Designing an antibody against the HD domain of ribonuclease Y

A glutamate, the first of three in a row, sits in a surface loop of the HD domain of ribonuclease Y from Aquifex aeolicus. Nearby, acidic side chains mingle with arginines, so a binder to this target meets both kinds of charge.

The target sequence is: VLLHSKEVAYIAGLMAEELGLDAKLARRAGLLHDIGKAISHELGGSHTDIGVELARKYGEPDAVINAIRAHHEEEPVRYPEVALVCAADALSAA

The starting antibody Fv is: VH: QVQLTESGPGLVAPSQSLSITCTVSGFSLSSSYMHWVRQPPGKGLEWLVVIGPKGKEHYNSALKSRLSISKDNSKSQVFLKMNSLQTDDTAMYYCAREDEDSYWGQGTTLTVSS VL: DIELTQSPATLSVTPGDSVSLSCRASQSVSDYLHWYQQKSHESPRLLIKYANELESGIPSRFSGSGSGTDFTLSINSVETEDFGMYFCQQVDRRPHTFGGGTKLEIK

A model of the two together, with the target as the first chain:
């Protein structure tokens, strides 16, 4: 889980640099996109809700919130950096 | 051009099950967020469920025990099933695409009556 | 569930008037609030997404503002085609609740 998220962050950041987008934001969104899954392994409940709650508690940008929700198909992508996270996630899984 | 068309049984007896189909054209379900929303006569709108591009389903928790959503991407169809119907399930049922674009069907009326 | 309270329940105006419709959320929904119009015997039509983003094809006389718990839909110079129901919807938390609506009617 953590290694996957680091790989997603790395790939999304590289793509953001190539496209002239916010690479720092893309890396952070990629790193945190599945944080609720990592935290909730013993608690049960919605991974999305847990991840969003944590991200909001620690003041993460709206793009990170969107990355968490879009990864779980709760809402559509709103930010181009989040589209890159979704693409990086698909690449990492291959 | 985008079209969404709901079709269903119209009239159903209490305790029976409902199956409604939304047939779409002009876009791919594999890239779309598809919703079901209902509206009782003369009343407001109630969100029921969404199914995402990869098939992830998210339900209104108040109705989750009675609802299921599915889709067939190759047939461009989205399906809503509701069990244990009661008279207060009488409503207009809409399917909608709500993501970067917004499209709603014309709705189909369900009446639950003996 | 997040409750959305719309006010006023009914707003009677003359074509050409400018109006504002209110939607208040029971807790913060950030900017995750949409506005719909529903004319008699028609499906809802999205006007504004994410509090202030005008949907493609919607006249520029419609605008949205607000964030958190207080949101406003404004119609500059109401036209006869604008009469009908207006609903807000929050999409921040499941279920994606709708407000009870404001009826915009001719005076």
């Amino acid at each position: 889980v953590l290694l996957h998220s680091k790989e997603v962050a790395y790939i999304a950041g590289l793509m953001a640099e190539e496209l002239g987008l916010d690479a720092k934001l893309a890396r952070r969104a990629g790193l945190l996109h599945d944080i609720g899954k990592a935290i909730s392994h013993e608690l049960g409940g919605s991974h999305t809700d847990i991840g969003v709650e944590l991200a909001r508690k620690y003041g993460e940008p709206d793009a990170v919130i969107n990355a968490i929700r879009a990864h779980h198909e709760e809402e559509p992508v709103r930010y181009p950096e989040v589209a890159l996270v979704c693409a990086a996630d698909a690449l990492s899984a291959a | 051009q985008v079209q969404l068309t709901e079709s269903g049984p119209g009239l159903v007896a209490p305790s029976q099950s409902l199956s409604i189909t939304c047939t779409v054209s002009g876009f791919s379900l594999s890239s779309s967020y598809m919703h079901w929303v209902r509206q009782p006569p003369g009343k407001g709108l109630e969100w029921l469920v969404v199914i995402g591009p990869k098939g992830k389903e998210h339900y209104n928790s108040a109705l989750k025990s009675r609802l299921s959503i599915s889709k067939d991407n190759s047939k461009s169809q989205v399906f809503l099933k509701m069990n244990s119907l009661q008279t207060d399930d009488t409503a207009m049922y809409y399917c909608a695409r709500e993501d970067e674009d917004s499209y709603w069907g014309q709705g189909t009326t369900l009446t639950v009556s003996s | 569930d997040i409750e959305l309270t719309q006010s006023p329940a009914t707003l009677s105006v003359t074509p050409g008037d400018s109006v504002s419709l209110s939607c208040r959320a029971s807790q913060s929904v950030s900017d995750y609030l949409h506005w719909y119009q529903q004319k008699s015997h028609e499906s809802p039509r999205l006007l504004i997404k994410y509090a202030n983003e005008l949907e493609s094809g919607i006249p520029s006389r419609f605008s949205g503002s607000g964030s958190g718990t207080d949101f406003t839909l404004s119609i500059n110079s109401v036209e006869t085609e604008d009469f009908g129901m207006y609903f807000c919807q929050q999409v921040d938390r499941r279920p994606h609740t709708f407000g009870g609506g404001t009826k915009l009617e001719i005076k």

Antibody residues are marked HC for the heavy chain or LC for the light chain, and unmarked residues belong to the target. Numbering runs sequentially along each chain, without an antibody numbering scheme. All structures and binding verdicts are computed, and none has been checked by experiment. Each design is made from and compared with the working design, the best so far, which is initially the starting Fv.

Problem: Give a verdict on HC Y33I with LC S30Y and Y32R: is predicted binding tighter, looser or the same?

Solution: Tighter, by prediction. In CDR-L1, LC Tyr32 hydrogen-bonds to Glu75, whereas LC Arg32 forms salt bridges with both Asp62 and Glu75, despite lying near Arg56, Arg69 and Arg78. LC Tyr30 rests against Arg56, which the serine only grazes. In CDR-H1, HC Ile33 keeps contact with Glu75 and Pro76 but loses Glu73 and a hydrogen bond to the Glu75 backbone. The light-chain gains plausibly outweigh that loss. All three substitutions enter the working design.

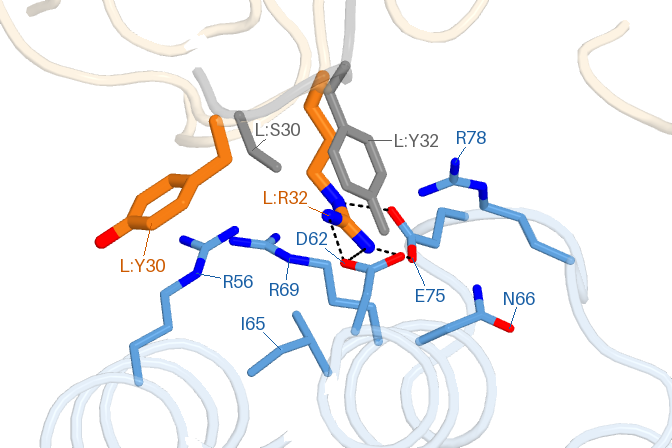
LC Y32R and S30Y near Arg56, Asp62 and Glu75, with old side chains gray, new ones orange and target residues blue. Throughout, dashed lines are the polar contacts of just the one model drawn; the text goes by what most predictions agree on, which may be fewer bonds.

Problem: Would HC G52S with LC R32H and Y50L make the binder better?

Solution: Probably not; it looks far worse. HC Ser52 adds a hydrogen bond to Glu73, but the backbones of HC Gly55 and HC Lys56 lose theirs. LC Leu50 still meets Arg78. LC His32, shorter than arginine and mostly neutral, makes neither salt bridge, a likely source of the decline.

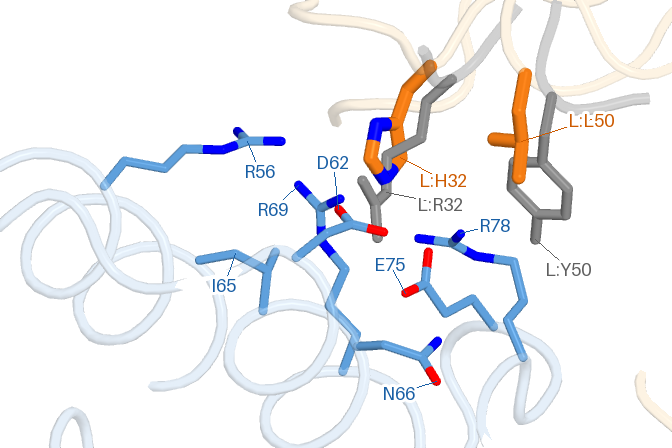
LC R32H and Y50L with Asp62, Glu75 and Arg78.

Problem: Is it correct to say that the LC Y50F and D92G variant outperforms the working design?

Solution: Incorrect; predicted performance is about on par. LC Phe50 in CDR-L2 lies against Glu75 as well as Arg78. LC Gly92 in CDR-L3 gives up salt bridges to Arg56 and Arg69 but keeps its backbone hydrogen bond to Arg69, and LC Val91 adds another. These gains may offset the losses, which include the bridge from LC Asp31 to Arg78. Neither substitution is kept.

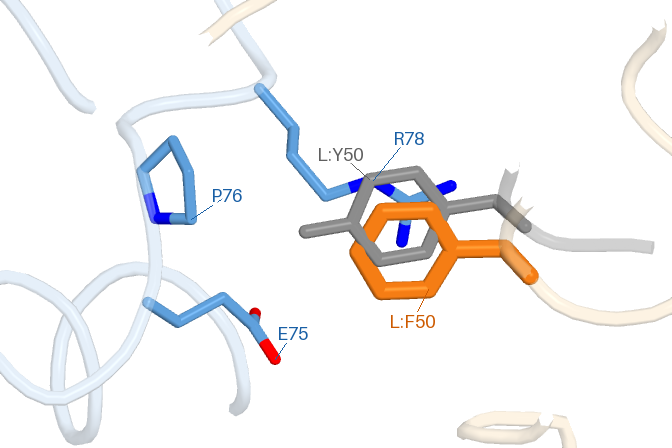
LC Y50F beside Glu75, Pro76 and Arg78.

Problem: Give a verdict on HC K56R with LC Y30S and R32V: tighter, looser or the same?

Solution: Much looser, as modelled. HC Arg56 gains a hydrogen bond to His72, but LC Ser30 no longer leans on the target's Arg56, and the small, nonpolar LC Val32 cannot pair with Asp62 or Glu75. The added bond seems poor compensation.

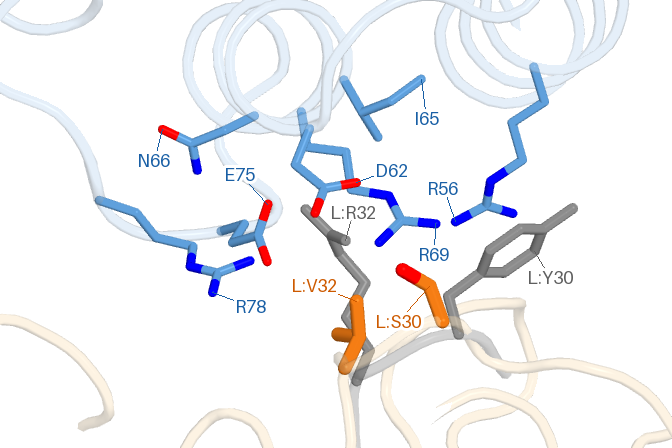
LC R32V and Y30S with Arg56, Asp62 and Glu75.

Problem: Would HC K54R, K56Y and E98F improve the binder?

Solution: Probably not; the prediction is far worse. In CDR-H2, HC Arg54 gains a salt bridge to Glu73 and a hydrogen bond to the His71 backbone, while HC Tyr56 shifts to Glu74. However, HC positions 55 and 56 lose their backbone bonds to Glu73, HC His58 loses His72 and Glu74, and HC Phe98 leaves Pro76. The new side-chain contacts appear to come at the expense of the loop's fit.

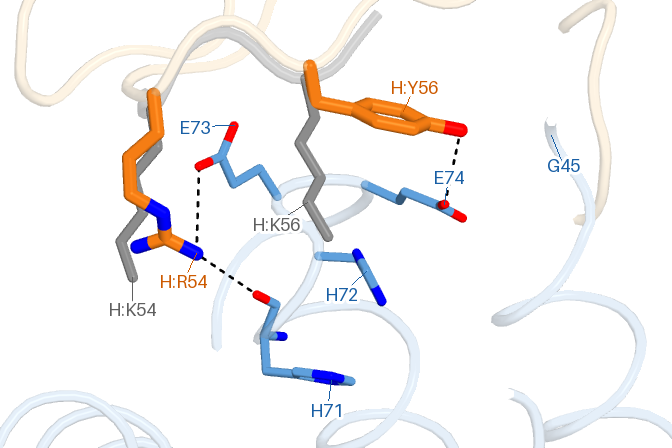
HC K56Y and K54R near His71, Glu73 and Glu74.

Problem: Is it correct that HC I33T with LC R32V outperforms the working design?

Solution: Incorrect; it is predicted to underperform by a wide margin. HC Thr33 loses the isoleucine's contact with Glu75 and Pro76, and LC Val32 forfeits the bridges to Asp62 and Glu75. Although LC Tyr50 picks up a hydrogen bond to Glu75, both new side chains seem too short for their places.

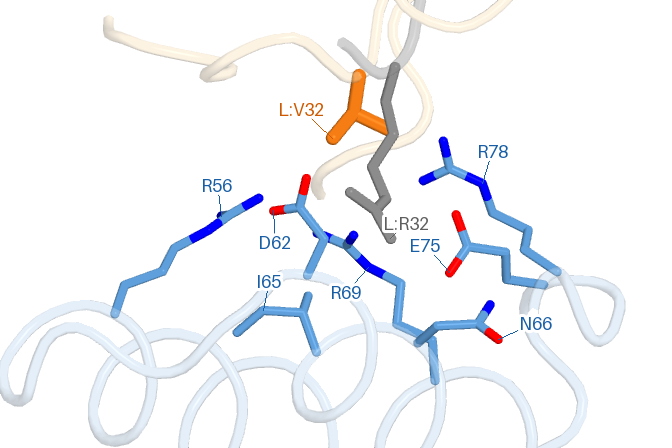
LC R32V with Arg56, Asp62, Arg69 and Glu75.

Problem: What is the verdict on HC I33P with LC R32L: tighter, looser or the same?

Solution: Much looser, in the prediction. HC Pro33 makes no lasting contact with the target. LC Leu32 is longer than valine, yet only brushes the charged residues around it, suggesting that hydrophobic bulk cannot replace the arginine's salt bridges.

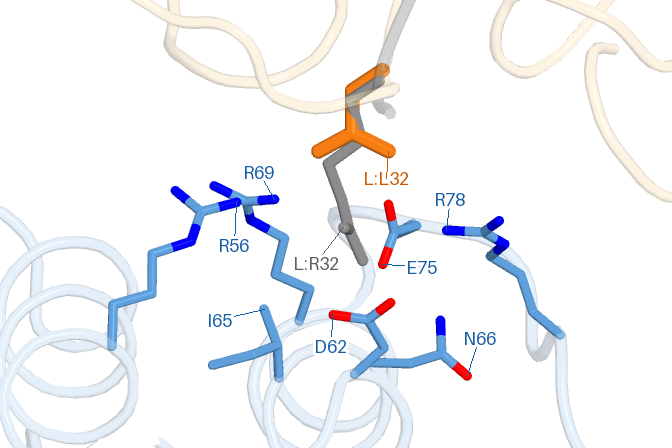
LC R32L among Arg56, Arg69, Glu75 and Arg78.

Problem: Would HC I33Y with LC A51I make the binder better?

Solution: Probably, yes; predicted binding improves. The restored HC Tyr33 spreads across Glu73, Glu75 and Pro76 and hydrogen-bonds to the Glu75 backbone. HC His58 gains a bond to the Glu73 backbone, and HC Asp99 replaces HC Glu98 against Pro76. LC position 51 has no steady target contact before or after, so the tyrosine is the likelier cause, though an indirect effect of the isoleucine remains possible. Both substitutions join the working design.

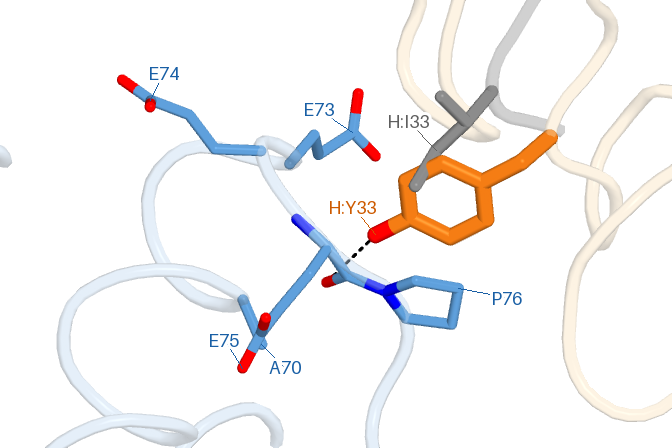
HC I33Y beside Glu73, Glu75 and Pro76.

Problem: Is it correct to say that HC Y33Q and P53S with LC R32V outperform this working design?

Solution: Incorrect; expected binding is far weaker. The substitutions remove two rings that sit against the Glu73 loop, along with the arginine that reaches Asp62 and Glu75. The antibody cannot be placed reliably on the target, so there are no new contacts to interpret.

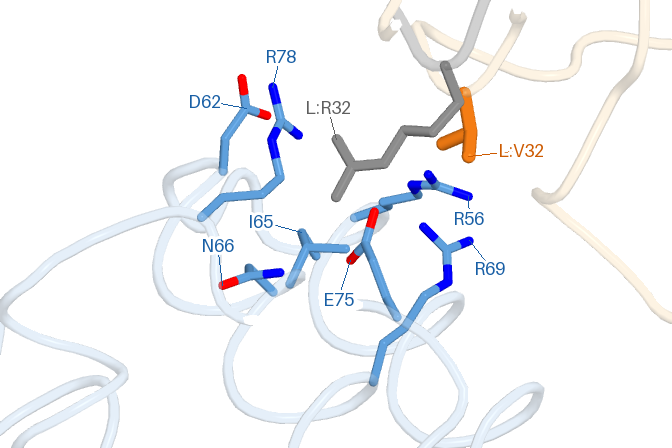
LC R32V shown with Asp62 and Glu75.

Problem: Give a verdict on HC G55R with LC Y30F and Y50R: tighter, looser or the same?

Solution: Looser, as computed. HC Arg55 lacks the glycine's backbone bond to Glu73, while LC Phe30 preserves the contact with Arg56. LC Arg50 still touches Arg78 but now sets one positive charge against another, which may be costly.

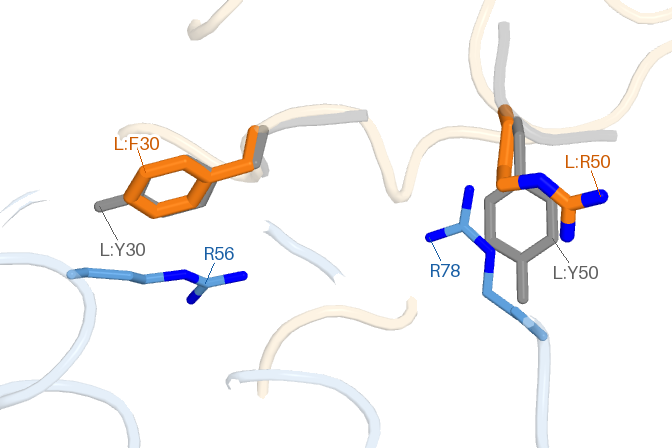
LC Y50R and Y30F with Arg78 and Arg56.

Problem: Would HC P53W with LC Y30H give a better binder?

Solution: Probably not; it looks worse. HC Trp53 trades the proline's snug contact with Glu73 for a backbone hydrogen bond, and LC His30 stays against Arg56 and adds a hydrogen bond to it. The cost may lie elsewhere: HC His58 loses its bond to the His72 backbone, and LC Asp92 its salt bridge to Arg69.

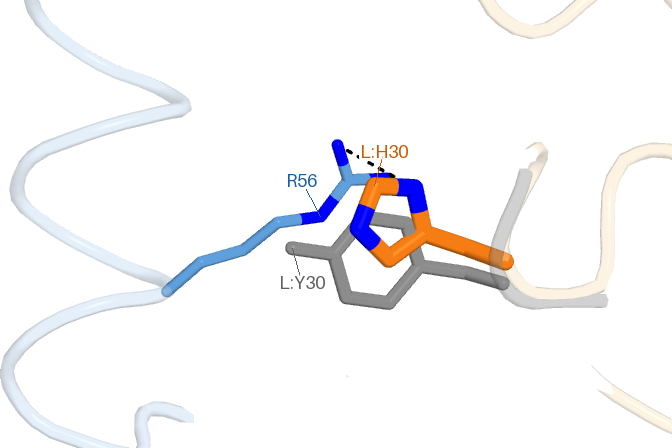
LC Y30H next to Arg56.

Problem: Is it correct that HC K54F with LC R32Y beats the working design?

Solution: Incorrect; it is predicted to underperform. HC Phe54 holds Glu73 much as the lysine does. LC Tyr32 lies against Glu75 and hydrogen-bonds to it, but both of the arginine's salt bridges vanish, as does one from LC Glu53 to Arg78. The contacts point toward the light-chain substitution, without isolating it.

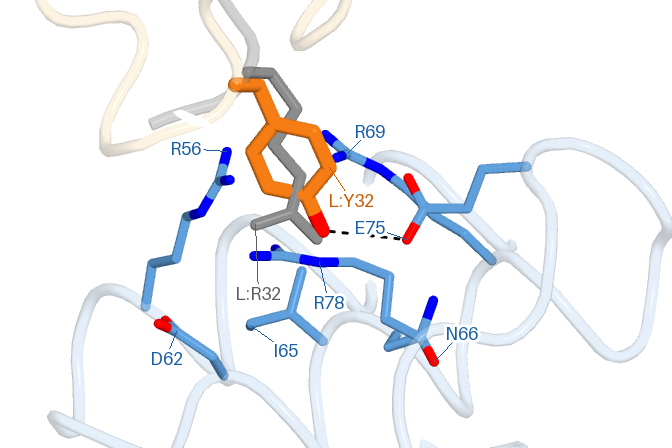
LC R32Y near Asp62, Glu75 and Arg78.

Problem: Give a verdict on LC R32E and R94Y: tighter, looser or the same?

Solution: Much looser, by prediction. No trustworthy arrangement of the complex emerges, so only general chemistry can suggest why. LC Glu32 would face the like charges of Asp62 and Glu75, and LC Tyr94 could not keep the arginine's salt bridge to Glu74.

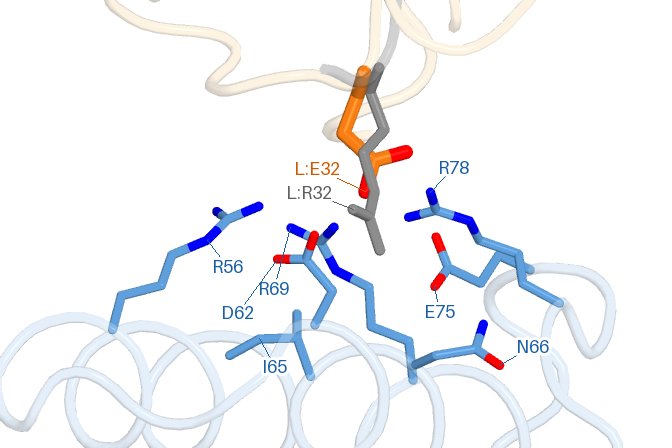
LC R32E with Asp62, Arg69 and Glu75.

Problem: Would HC Y33F with LC D31E make the binder better?

Solution: Probably not; modelled binding is worse. HC Phe33 covers Glu73 through Pro76 but has no hydroxyl to offer the Glu75 backbone. LC Glu31 loses the aspartate's bridge to Arg78 and presses against the similarly charged Asp62. Either change could account for the drop.

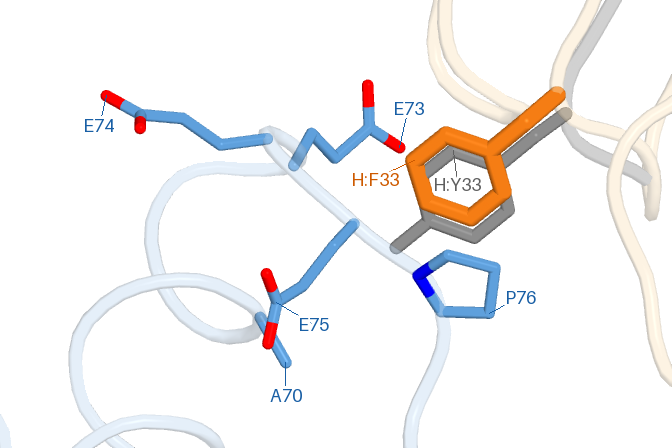
HC Y33F beside Glu73, Glu74, Glu75 and Pro76.

Problem: Is it correct to say that the LC R32K and Y50E variant outperforms the working design?

Solution: Incorrect; its predicted binding falls far short. LC Lys32 keeps the bridge to Asp62 but misses Glu75, suggesting that arginine's broad guanidinium group matters beyond its charge. LC Glu50 exchanges ring contact with Arg78 for a salt bridge, while LC Asp31 loses its own bridge to that residue.

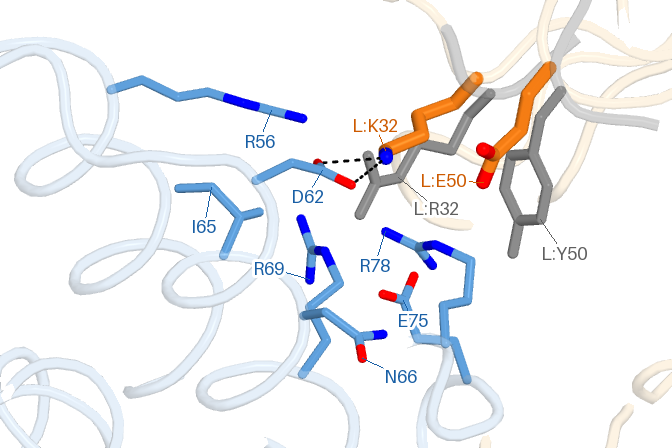
LC R32K and Y50E with Asp62, Glu75 and Arg78.

Problem: What is the verdict on HC Y33F and H58Y with LC R32Y: tighter, looser or the same?

Solution: Looser, as modelled. HC Phe33 loses the hydrogen bond to the Glu75 backbone, HC Tyr58 loses the one to the Glu73 backbone, and LC Tyr32 offers a hydrogen bond in place of the salt bridges. All three rings touch the target, so the missing polar contacts are the likely explanation.

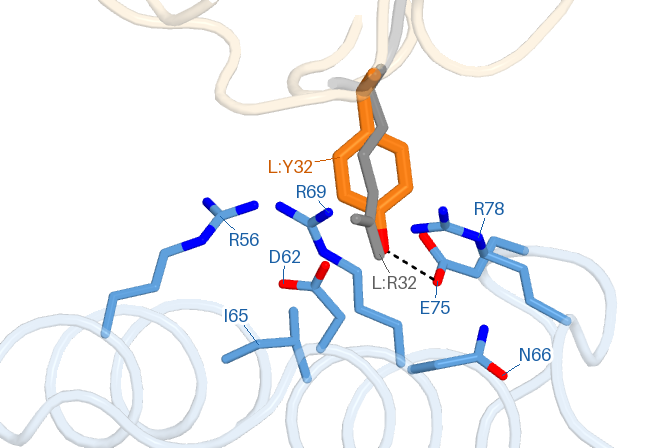
LC R32Y with Asp62, Arg69 and Glu75.

Problem: Would HC G55S and D99G improve the binder?

Solution: Probably not; the prediction is about unchanged. HC Ser55 loses the backbone bond to Glu73, and HC Gly99 in CDR-H3 leaves Pro76. HC Glu98 moves against Pro76 instead, which may compensate. Neither substitution is kept.

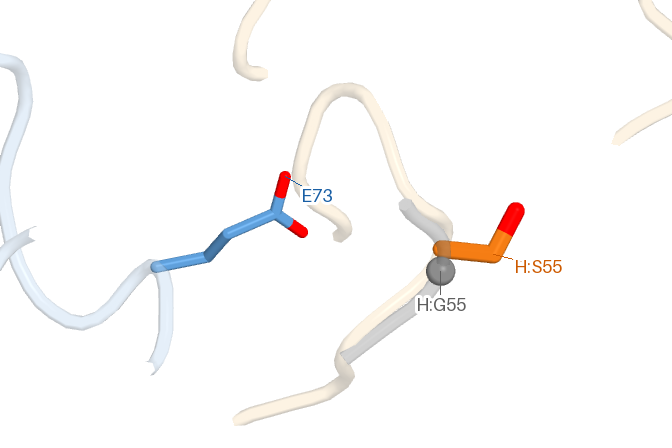
HC G55S beside Glu73.

The best design overall carries LC S30Y, Y32R and A51I, with the heavy chain back at its starting sequence. It is predicted to bind far better than the starting Fv, and its interface is modelled with moderate confidence.

Its sequence is: VH: QVQLTESGPGLVAPSQSLSITCTVSGFSLSSSYMHWVRQPPGKGLEWLVVIGPKGKEHYNSALKSRLSISKDNSKSQVFLKMNSLQTDDTAMYYCAREDEDSYWGQGTTLTVSS VL: DIELTQSPATLSVTPGDSVSLSCRASQSVYDRLHWYQQKSHESPRLLIKYINELESGIPSRFSGSGSGTDFTLSINSVETEDFGMYFCQQVDRRPHTFGGGTKLEIK

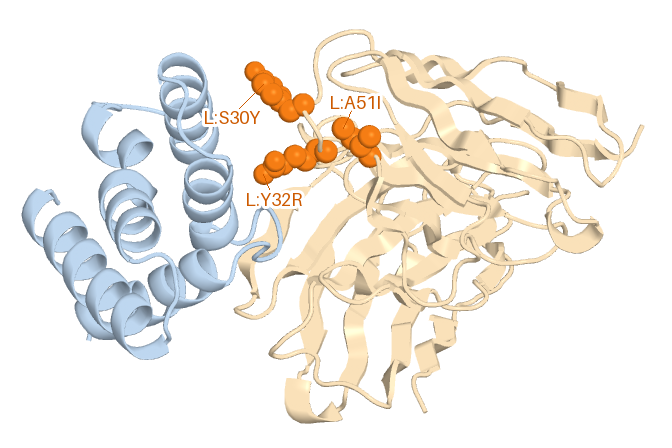
The final complex, with the target pale blue, the binder pale orange and side chains that differ from the start as orange spheres.

The predictions favor an arginine at LC position 32, long and broad enough to pair with both Asp62 and Glu75. Every design replacing it fares worse, those with tyrosine less severely, although each also carries other substitutions. They also favor tyrosine at HC position 33, whose ring covers the target's loop while its hydroxyl reaches the backbone. Around these anchors, the favored design holds Glu73 with the CDR-H2 backbone, bonds HC His58 to the loop's backbone, pairs LC Arg94 with Glu74, and lays uncharged aromatic rings at LC positions 30 and 50 against Arg56 and Arg78.

Small residues appear tolerable at LC position 92 and HC positions 55 and 99. The predictions argue against short, aliphatic or acidic side chains at LC position 32, and even against lysine there. They likewise disfavor designs with small residues at HC position 33, a charge at LC position 50, or new CDR-H2 contacts that displace the existing hold on the Glu73 loop.